Side-chain replacements in a nanobody against a CmcI family methyltransferase

The target is a CmcI family methyltransferase from Pseudomonadota, possibly a single domain of it.

Target sequence: KPDLIIETGIAHGGSVIMNASLLALLDYCDAQSEGGLLDPSKPKRRVVAVDIDIRSHNRDAIVAHPLAGRIQMIQGSSIDPEVVKQVKTA

Starting nanobody sequence: EVQLVESGGGLVQAGGSLRLSCAASGFISSMPIETWYRQAPGKEREWVAAILSGILTKYADSVKGRFTISRDNSKNTVYLQMNSLKPEDTAVYYCNVFQFLPGNRAGNYWGQGTQVTVSS

This is the structural model for those sequences.
Amino acid sequence: KPDLIIETGIAHGGSVIMNASLLALLDYCDAQSEGGLLDPSKPKRRVVAVDIDIRSHNRDAIVAHPLAGRIQMIQGSSIDPEVVKQVKTA
Amino acid sequence: EVQLVESGGGLVQAGGSLRLSCAASGFISSMPIETWYRQAPGKEREWVAAILSGILTKYADSVKGRFTISRDNSKNTVYLQMNSLKPEDTAVYYCNVFQFLPGNRAGNYWGQGTQVTVSS
């Protein structure tokens, strides 16, 4: 089970939200197996999404989503060394 | 706030079937985690089945192949179809909804439970 999903392309955020939901379910199951409850402020599994062009309305929609805390958006080319550095440190 | 009401419990002979319902009132997001738990007398509450967003399901090993969790979005209701019931399935069954809320918060709601008794 992955702790991190890296995506290229955000568009309307459908894939990013779906992957964040699956990771949230995995975190929920882990917390329950440990006798606890998932803490939404401390996500263990996250999505990092890289997109060369993140439109402001799509960014705003993702930031407002209840799962936003497990999604990191990086604007830039996936072959740009600075973007690669940001992904590696995510 | 969200309120959950379970129904559909009762007395049934081993090998029989029951369908439990959990009707929710109040706001449920498009991505809830909805779970059935059960607790037999003198035992700890145990996880039975979960459904995420009405689509992704997961079951405890003890009920796989016999129980099916599902959701009717139009009625805001979660179901647990229980087939091939065994005396060890006897318990109070509880419905739980967990949902993410904006601002890194969560709602976690429980019903009052419905008794299932399976006679041999």
């Amino acid at each position: 089970k992955p702790d991190l999903i890296i995506e290229t392309g955000i568009a309307h955020g459908g894939s990013v939200i779906m992957n964040a939901s699956l990771l949230a379910l995995l975190d929920y199951c882990d917390a329950q197996s440990e006798g606890g409850l998932l803490d939404p402020s401390k996500p263990k599994r996250r999505v990092v999404a890289v997109d060369i062009d993140i439109r402001s309305h799509n960014r705003d929609a993702i930031v407002a989503h209840p799962l936003a805390g497990r999604i990191q958006m990086i604007q830039g080319s996936s072959i740009d060394p600075e973007v690669v550095k940001q992904v590696k440190t995510a | 706030e969200v309120q959950l009401v379970e129904s559909g419990g009762g007395l049934v002979q081993a090998g029989g079937s029951l369908r439990l319902s959990c009707a929710a009132s109040g706001f449920i997001s498009s991505m809830p985690i909805e779970t059935w738990y059960r607790q037999a007398p003198g035992k700890e509450r145990e996880w039975v089945a979960a459904i995420l967003s009405g689509i992704l399901t997961k079951y405890a090993d003890s009920v796989k192949g016999r129980f099916t969790i599902s959701r009717d979005n139009s009625k805001n209701t979660v179901y647990l179809q229980m087939n091939s019931l065994k005396p060890e399935d006897t318990a109070v069954y509880y419905c739980n909804v967990f949902q993410f809320l904006p601002g890194n918060r969560a709602g976690n709601y429980w019903g009052q439970g419905t008794q299932v008794t399976v006679s041999s």

All structures and effects on binding described here are computed predictions, not measurements.

Round 1 changes nanobody asparagine 96 to isoleucine (numbering is sequential along each chain). Asn96, in CDR3, hydrogen-bonds to target Tyr28. With this replacement, the predicted association seems to improve, and the variant becomes the baseline. Ile96 only grazes Tyr28, but binder Thr35 takes up a hydrogen bond to it and binder Trp47 meets target Gln32. These gains may outweigh the packing lost at target Ala24 and Leu25.

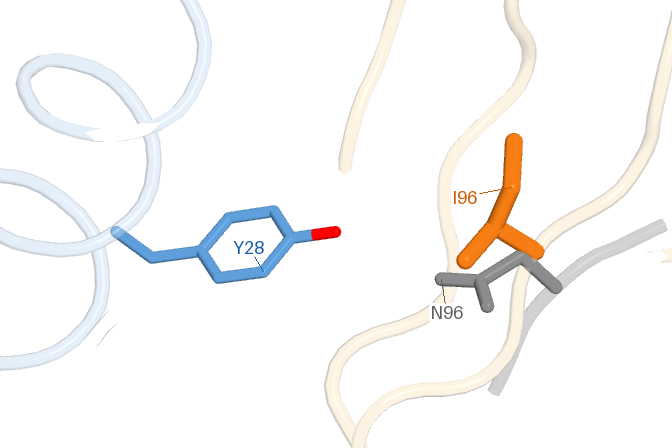
Asparagine 96 to isoleucine beside target Tyr28, with the old side chain gray, the new one orange and the target blue. The close-ups each come from a single predicted structure, whose polar contacts are dashed; the text counts only contacts that most of the models share.

Round 2 changes leucine 56 to tryptophan in CDR2 and asparagine 104 to glycine in CDR3. Leu56 lies against the target's helical Met18, Ser21 and Leu22, and Asn104 against its Ser41. The predicted interface is far worse than the baseline's, and both replacements are dropped. No reliable pose emerges. Tryptophan may crowd the helix, or glycine may loosen CDR3.

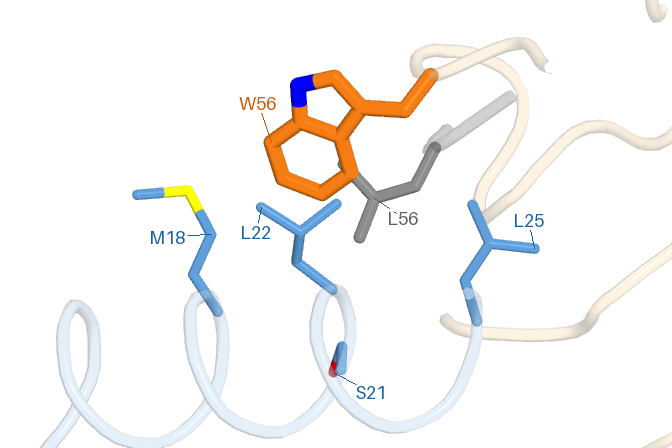
Leucine 56 to tryptophan, with target Met18, Ser21, Leu22 and Leu25.

Round 3 changes leucine 101 to phenylalanine, at a CDR3 position with no lasting target contact. This binder is predicted to outbind the baseline and takes its place. Phe101 just brushes target Pro66, while binder Ile33 and Phe100 regain target Leu25 and Ala24, respectively. The ring may help indirectly by settling the loop, although binder Lys58 now approaches the like-charged target Lys1.

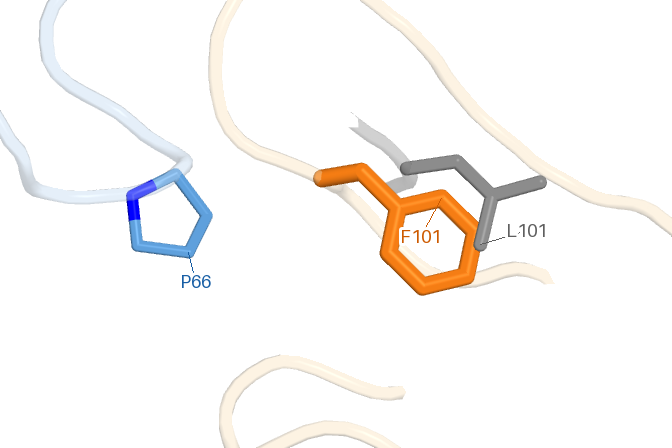
Leucine 101 to phenylalanine, with target Pro66.

Round 4 changes leucine 56 to proline, at the contact with target Met18, Ser21 and Leu22. Swapped into the baseline, proline impairs predicted binding and is not kept. It makes no steady contact, and binder Met31 leaves the target's His65 to Leu67 loop for Ile17. Proline probably lacks the reach to cover the helix and may distort CDR2.

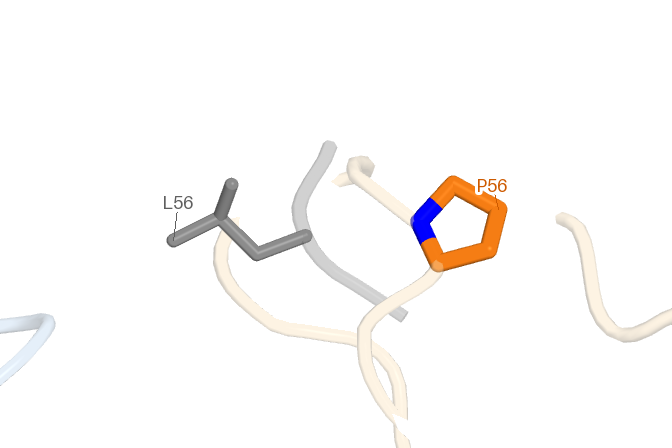
Leucine 56 to proline, with the old binder laid onto the new pose.

Round 5 changes methionine 31 to valine in CDR1 and isoleucine 96 back to asparagine. Met31 rests on target His65, Pro66 and Leu67, and Ile96 grazes target Tyr28. The variant's modelled engagement intensifies, making it the baseline. Val31 keeps Pro66 and Leu67, and binder Asn96 and Tyr37 both hydrogen-bond to Tyr28 in place of binder Thr35. A compact valine, these polar contacts or both could be responsible.

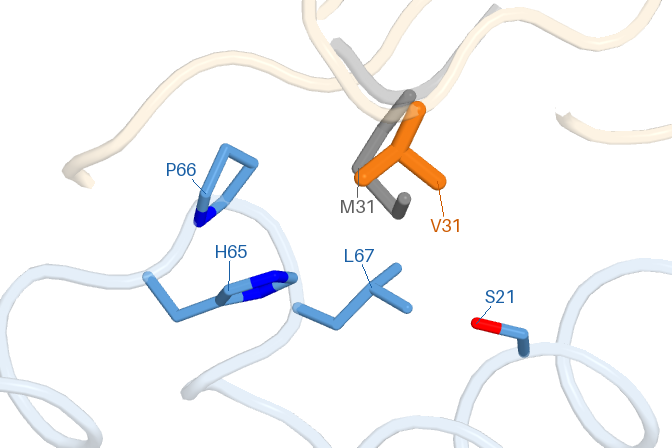
Methionine 31 to valine, with target Ser21, His65, Pro66 and Leu67.

Round 6 changes isoleucine 33 to valine in CDR1 and phenylalanine 98 to leucine in CDR3. Ile33 touches target Leu25 and Tyr28, and Phe98 covers target Tyr28, Leu37 and Leu38. With this pair, the predicted association seems to deteriorate sharply, so the baseline stays. The binder cannot be placed with confidence. Shrinking both side chains may hollow out the hydrophobic packing around Tyr28.

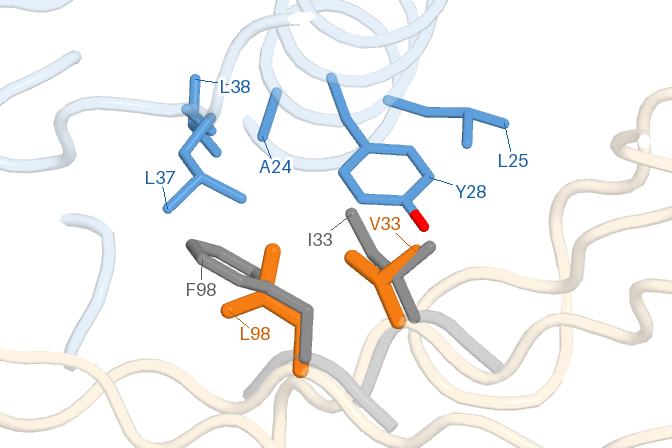
Isoleucine 33 to valine and phenylalanine 98 to leucine, with target Leu25, Tyr28, Leu37 and Leu38.

Round 7 changes threonine 57 to proline in CDR2 and proline 102 to threonine in CDR3. Thr57 skims target Leu25, and Pro102 sits against target Pro66. The computed interface is worse than the baseline's, and neither replacement is kept. Thr102 still meets Pro66, but Pro57 has no steady partner, and binder Thr35, Trp47 and Lys58 lose contacts along the target helix. Proline may strain the CDR2 backbone, though its effect is not isolated.

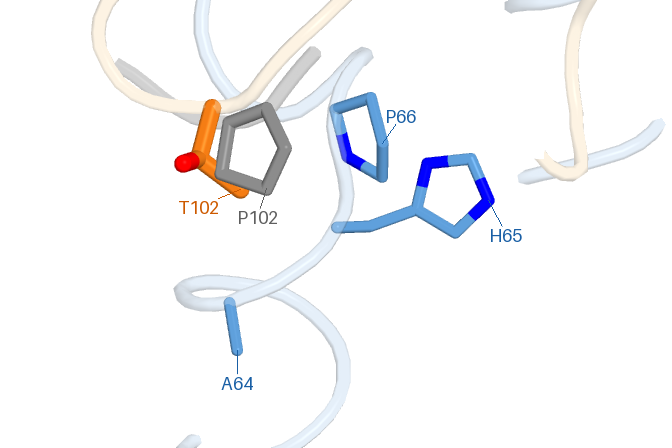
Proline 102 to threonine, with target Ala64, His65 and Pro66.

Round 8 changes leucine 52 to tyrosine in CDR2 and phenylalanine 100 to isoleucine in CDR3. Leu52 meets target Ser21 and Leu25, while Phe100 nestles among target Ala24, Leu38, Pro40, Pro66 and Leu67. This binder is predicted to underperform the baseline by a wide margin and is discarded. Its pose is uncertain. Tyrosine may be too large against the helix, or isoleucine may underfill the nonpolar pocket.

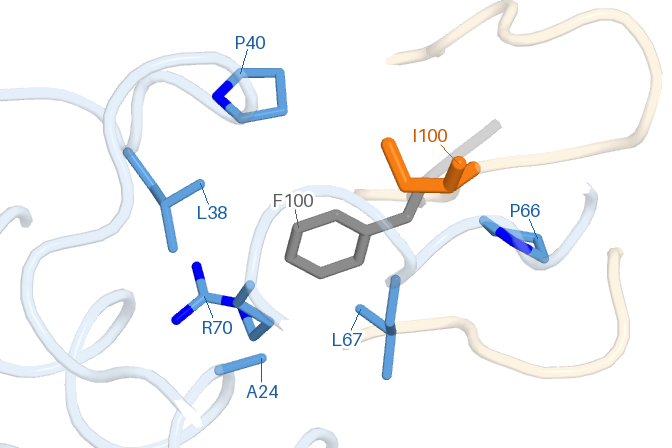
Phenylalanine 100 to isoleucine, laid onto the earlier pose, with target Ala24, Leu38, Pro40, Pro66 and Leu67.

Round 9 changes phenylalanine 98 to proline, where the ring covers target Tyr28, Leu37 and Leu38. Placed in the baseline, proline severely impairs predicted binding and is dropped. The pose shifts, Pro98 meets target Leu38 and Pro40, and binder Tyr37 loses its hydrogen bond to Tyr28. The aromatic ring probably bridges the target's helix and loop in a way that a small, backbone-constraining proline cannot.

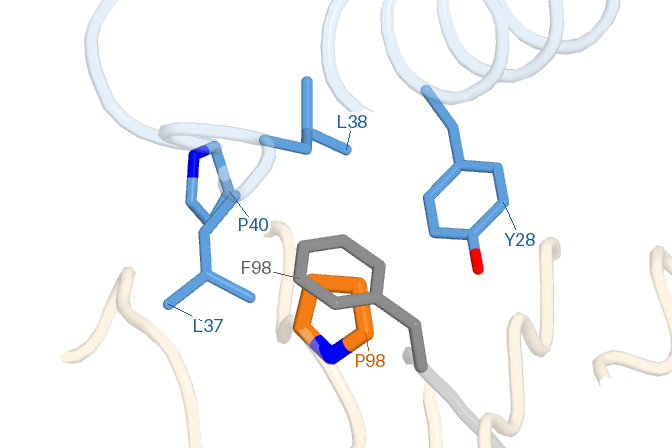
Phenylalanine 98 to proline, with target Tyr28, Leu37, Leu38 and Pro40.

Round 10 changes valine 31 to leucine. Val31 leans on target Pro66 and Leu67. The variant's predicted engagement fades, so valine stays. Leu31 keeps those partners and adds target His65, so the contacts do not explain the decline. A short, beta-branched side chain may simply suit CDR1 better.

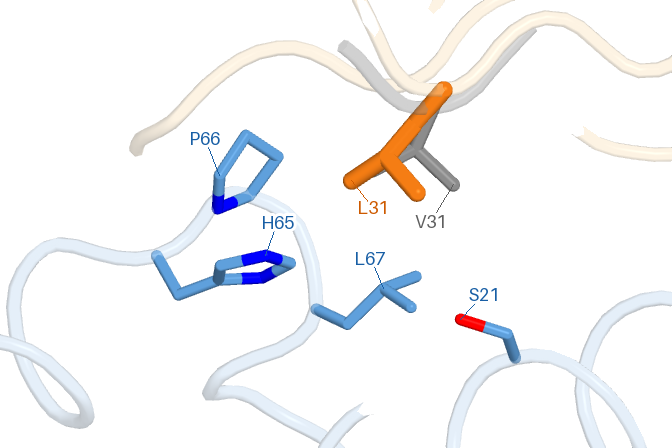
Valine 31 to leucine, with target Ser21, His65, Pro66 and Leu67.

Round 11 changes leucine 56 to methionine, again facing target Met18, Ser21 and Leu22. With methionine, the predicted association seems to hold, and the baseline keeps leucine. Met56 covers the same residues, suggesting that a flexible hydrophobic chain of similar size serves this patch about as well.

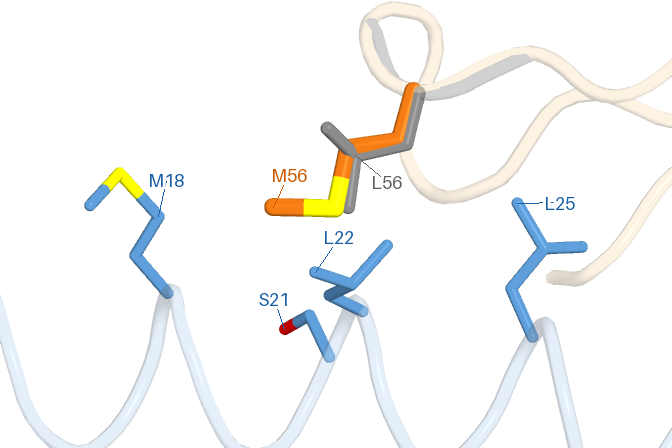
Leucine 56 to methionine, with target Met18, Ser21, Leu22 and Leu25.

Round 12 changes asparagine 104 to serine. Asn104 touches Ser41 in a target loop. The modelled interface is about equal to that of the baseline, which stands. Ser104 preserves the contact, so either small polar side chain appears adequate here.

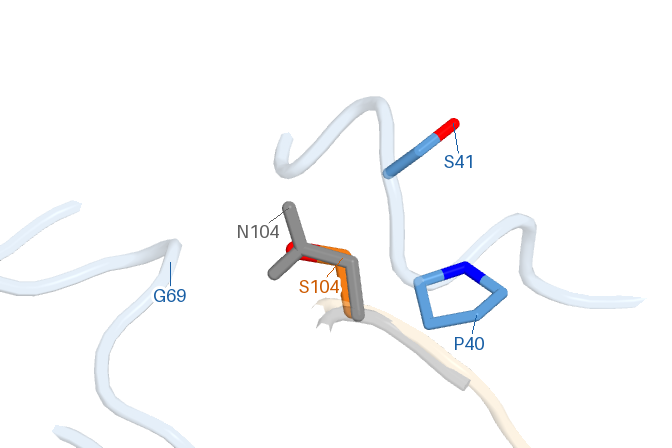
Asparagine 104 to serine, with target Pro40, Ser41 and Gly69.

Round 13 changes phenylalanine 101 to tyrosine. Phe101 makes only glancing contact with target Pro66. This binder is predicted to roughly match the baseline, and phenylalanine is retained. Tyr101 touches Pro66 just as lightly, and its hydroxyl seems to find nothing useful to bond with.

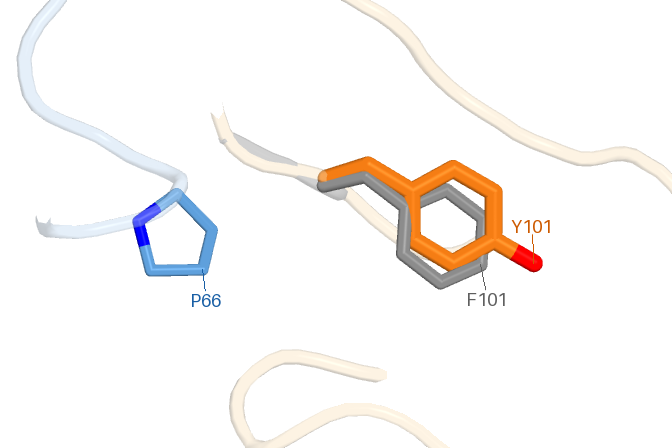
Phenylalanine 101 to tyrosine, with target Pro66.

Round 14 changes threonine 35 to leucine in CDR1 and lysine 58 to tryptophan in CDR2. Thr35 abuts target Tyr28, and Lys58 lies along target Leu25, Leu26 and Cys29. Swapped into the baseline, the pair greatly weakens predicted binding and is dropped. Leu35 still meets Tyr28, while Trp58 moves to target Leu22 and Leu25. In the binder's framework, Tyr37 loses its hydrogen bond to Tyr28 and its packing against target Gln32, and Trp47 leaves Cys29. Added bulk at either position may lever the framework off the helix.

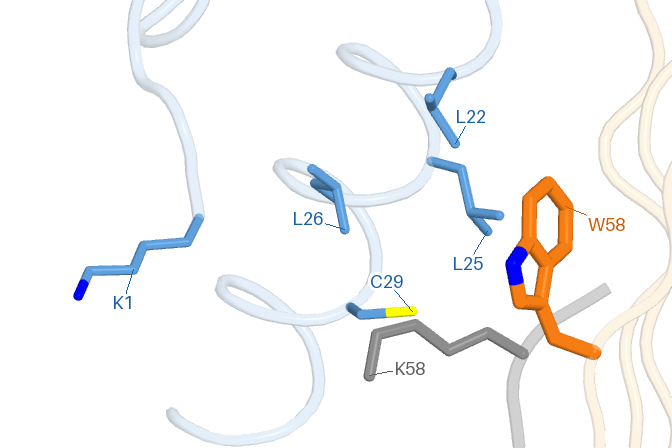
Lysine 58 to tryptophan, with target Lys1, Leu22, Leu25, Leu26 and Cys29.

Round 15 changes alanine 50 to glycine in CDR2. Ala50 lightly touches target Leu25 and Cys29. The variant's computed engagement fades, and alanine stays. Gly50 has no lasting contact, binder Trp47 loses target Cys29 and Ser33, and binder Lys58 loses target Leu26. The methyl group probably fills a small gap or steadies the strand that positions these neighbours.

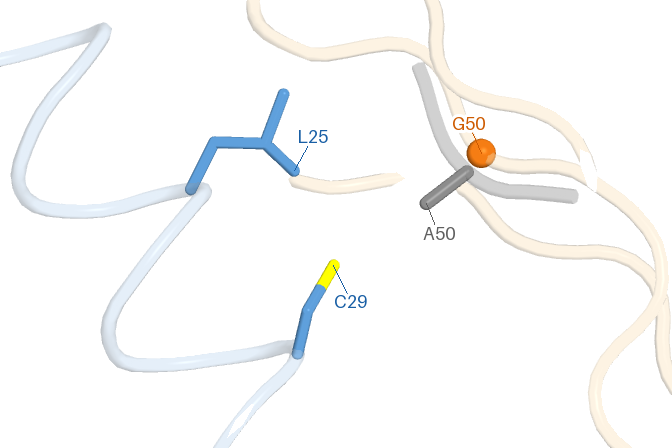
Alanine 50 to glycine, with target Leu25 and Cys29.

Round 16 changes isoleucine 33 to tyrosine. Ile33 sits against target Leu25 and Tyr28. With tyrosine, the predicted association seems to deteriorate severely, and the baseline is unchanged. No dependable pose is found, plausibly because the long, polar-tipped ring cannot fit so close to the helix.

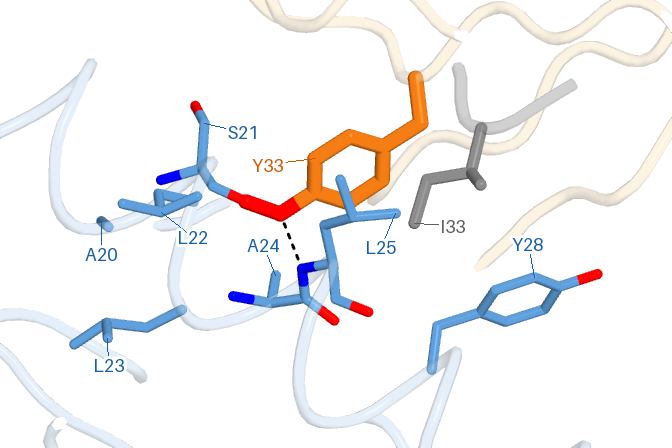
Isoleucine 33 to tyrosine, with target Ser21, Ala24, Leu25 and Tyr28.

The best design is the baseline from round 5, which is predicted to bind far better than the start. It carries methionine 31 to valine and leucine 101 to phenylalanine, with position 96 back at asparagine.

Final sequence: EVQLVESGGGLVQAGGSLRLSCAASGFISSVPIETWYRQAPGKEREWVAAILSGILTKYADSVKGRFTISRDNSKNTVYLQMNSLKPEDTAVYYCNVFQFFPGNRAGNYWGQGTQVTVSS

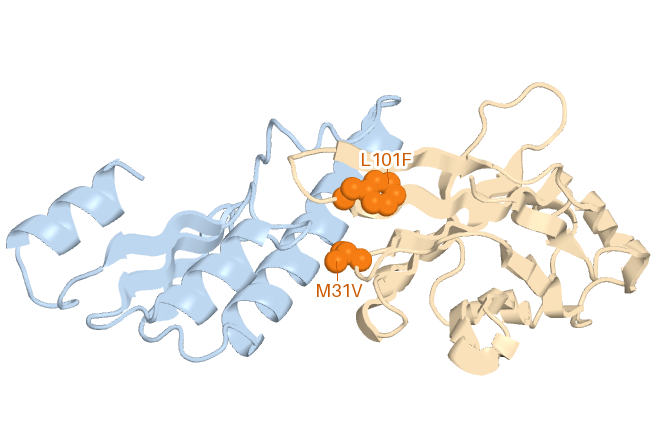
The final complex, with the target pale blue, the binder pale orange, and binder Val31 and Phe101 as orange spheres.

The predictions favor a binder that lays closely fitted hydrophobic side chains along the target helix from Met18 to Cys29 and into the adjoining loops. On the binder, that means isoleucine at 33, alanine at 50, leucine at 52 and leucine or methionine at 56, with Phe98 and Phe100 bridging helix and loops. Near target Pro66, they favor a compact valine at 31 and an aromatic ring at 101. Binder Tyr37, Trp47 and Asn96 supply hydrogen bonds around target Tyr28, Gln32 and Ser33, although isoleucine at 96 also fares well in an earlier baseline. Position 104 accepts asparagine or serine.

The predictions disfavor proline at binder positions 56 and 98, glycine at 50, leucine at 31 and tyrosine at 33. Extra bulk at 35, 52, 56 or 58, smaller side chains at 33, 98 or 100, and proline at 57 also look risky, but that evidence comes from paired replacements whose separate effects are unknown.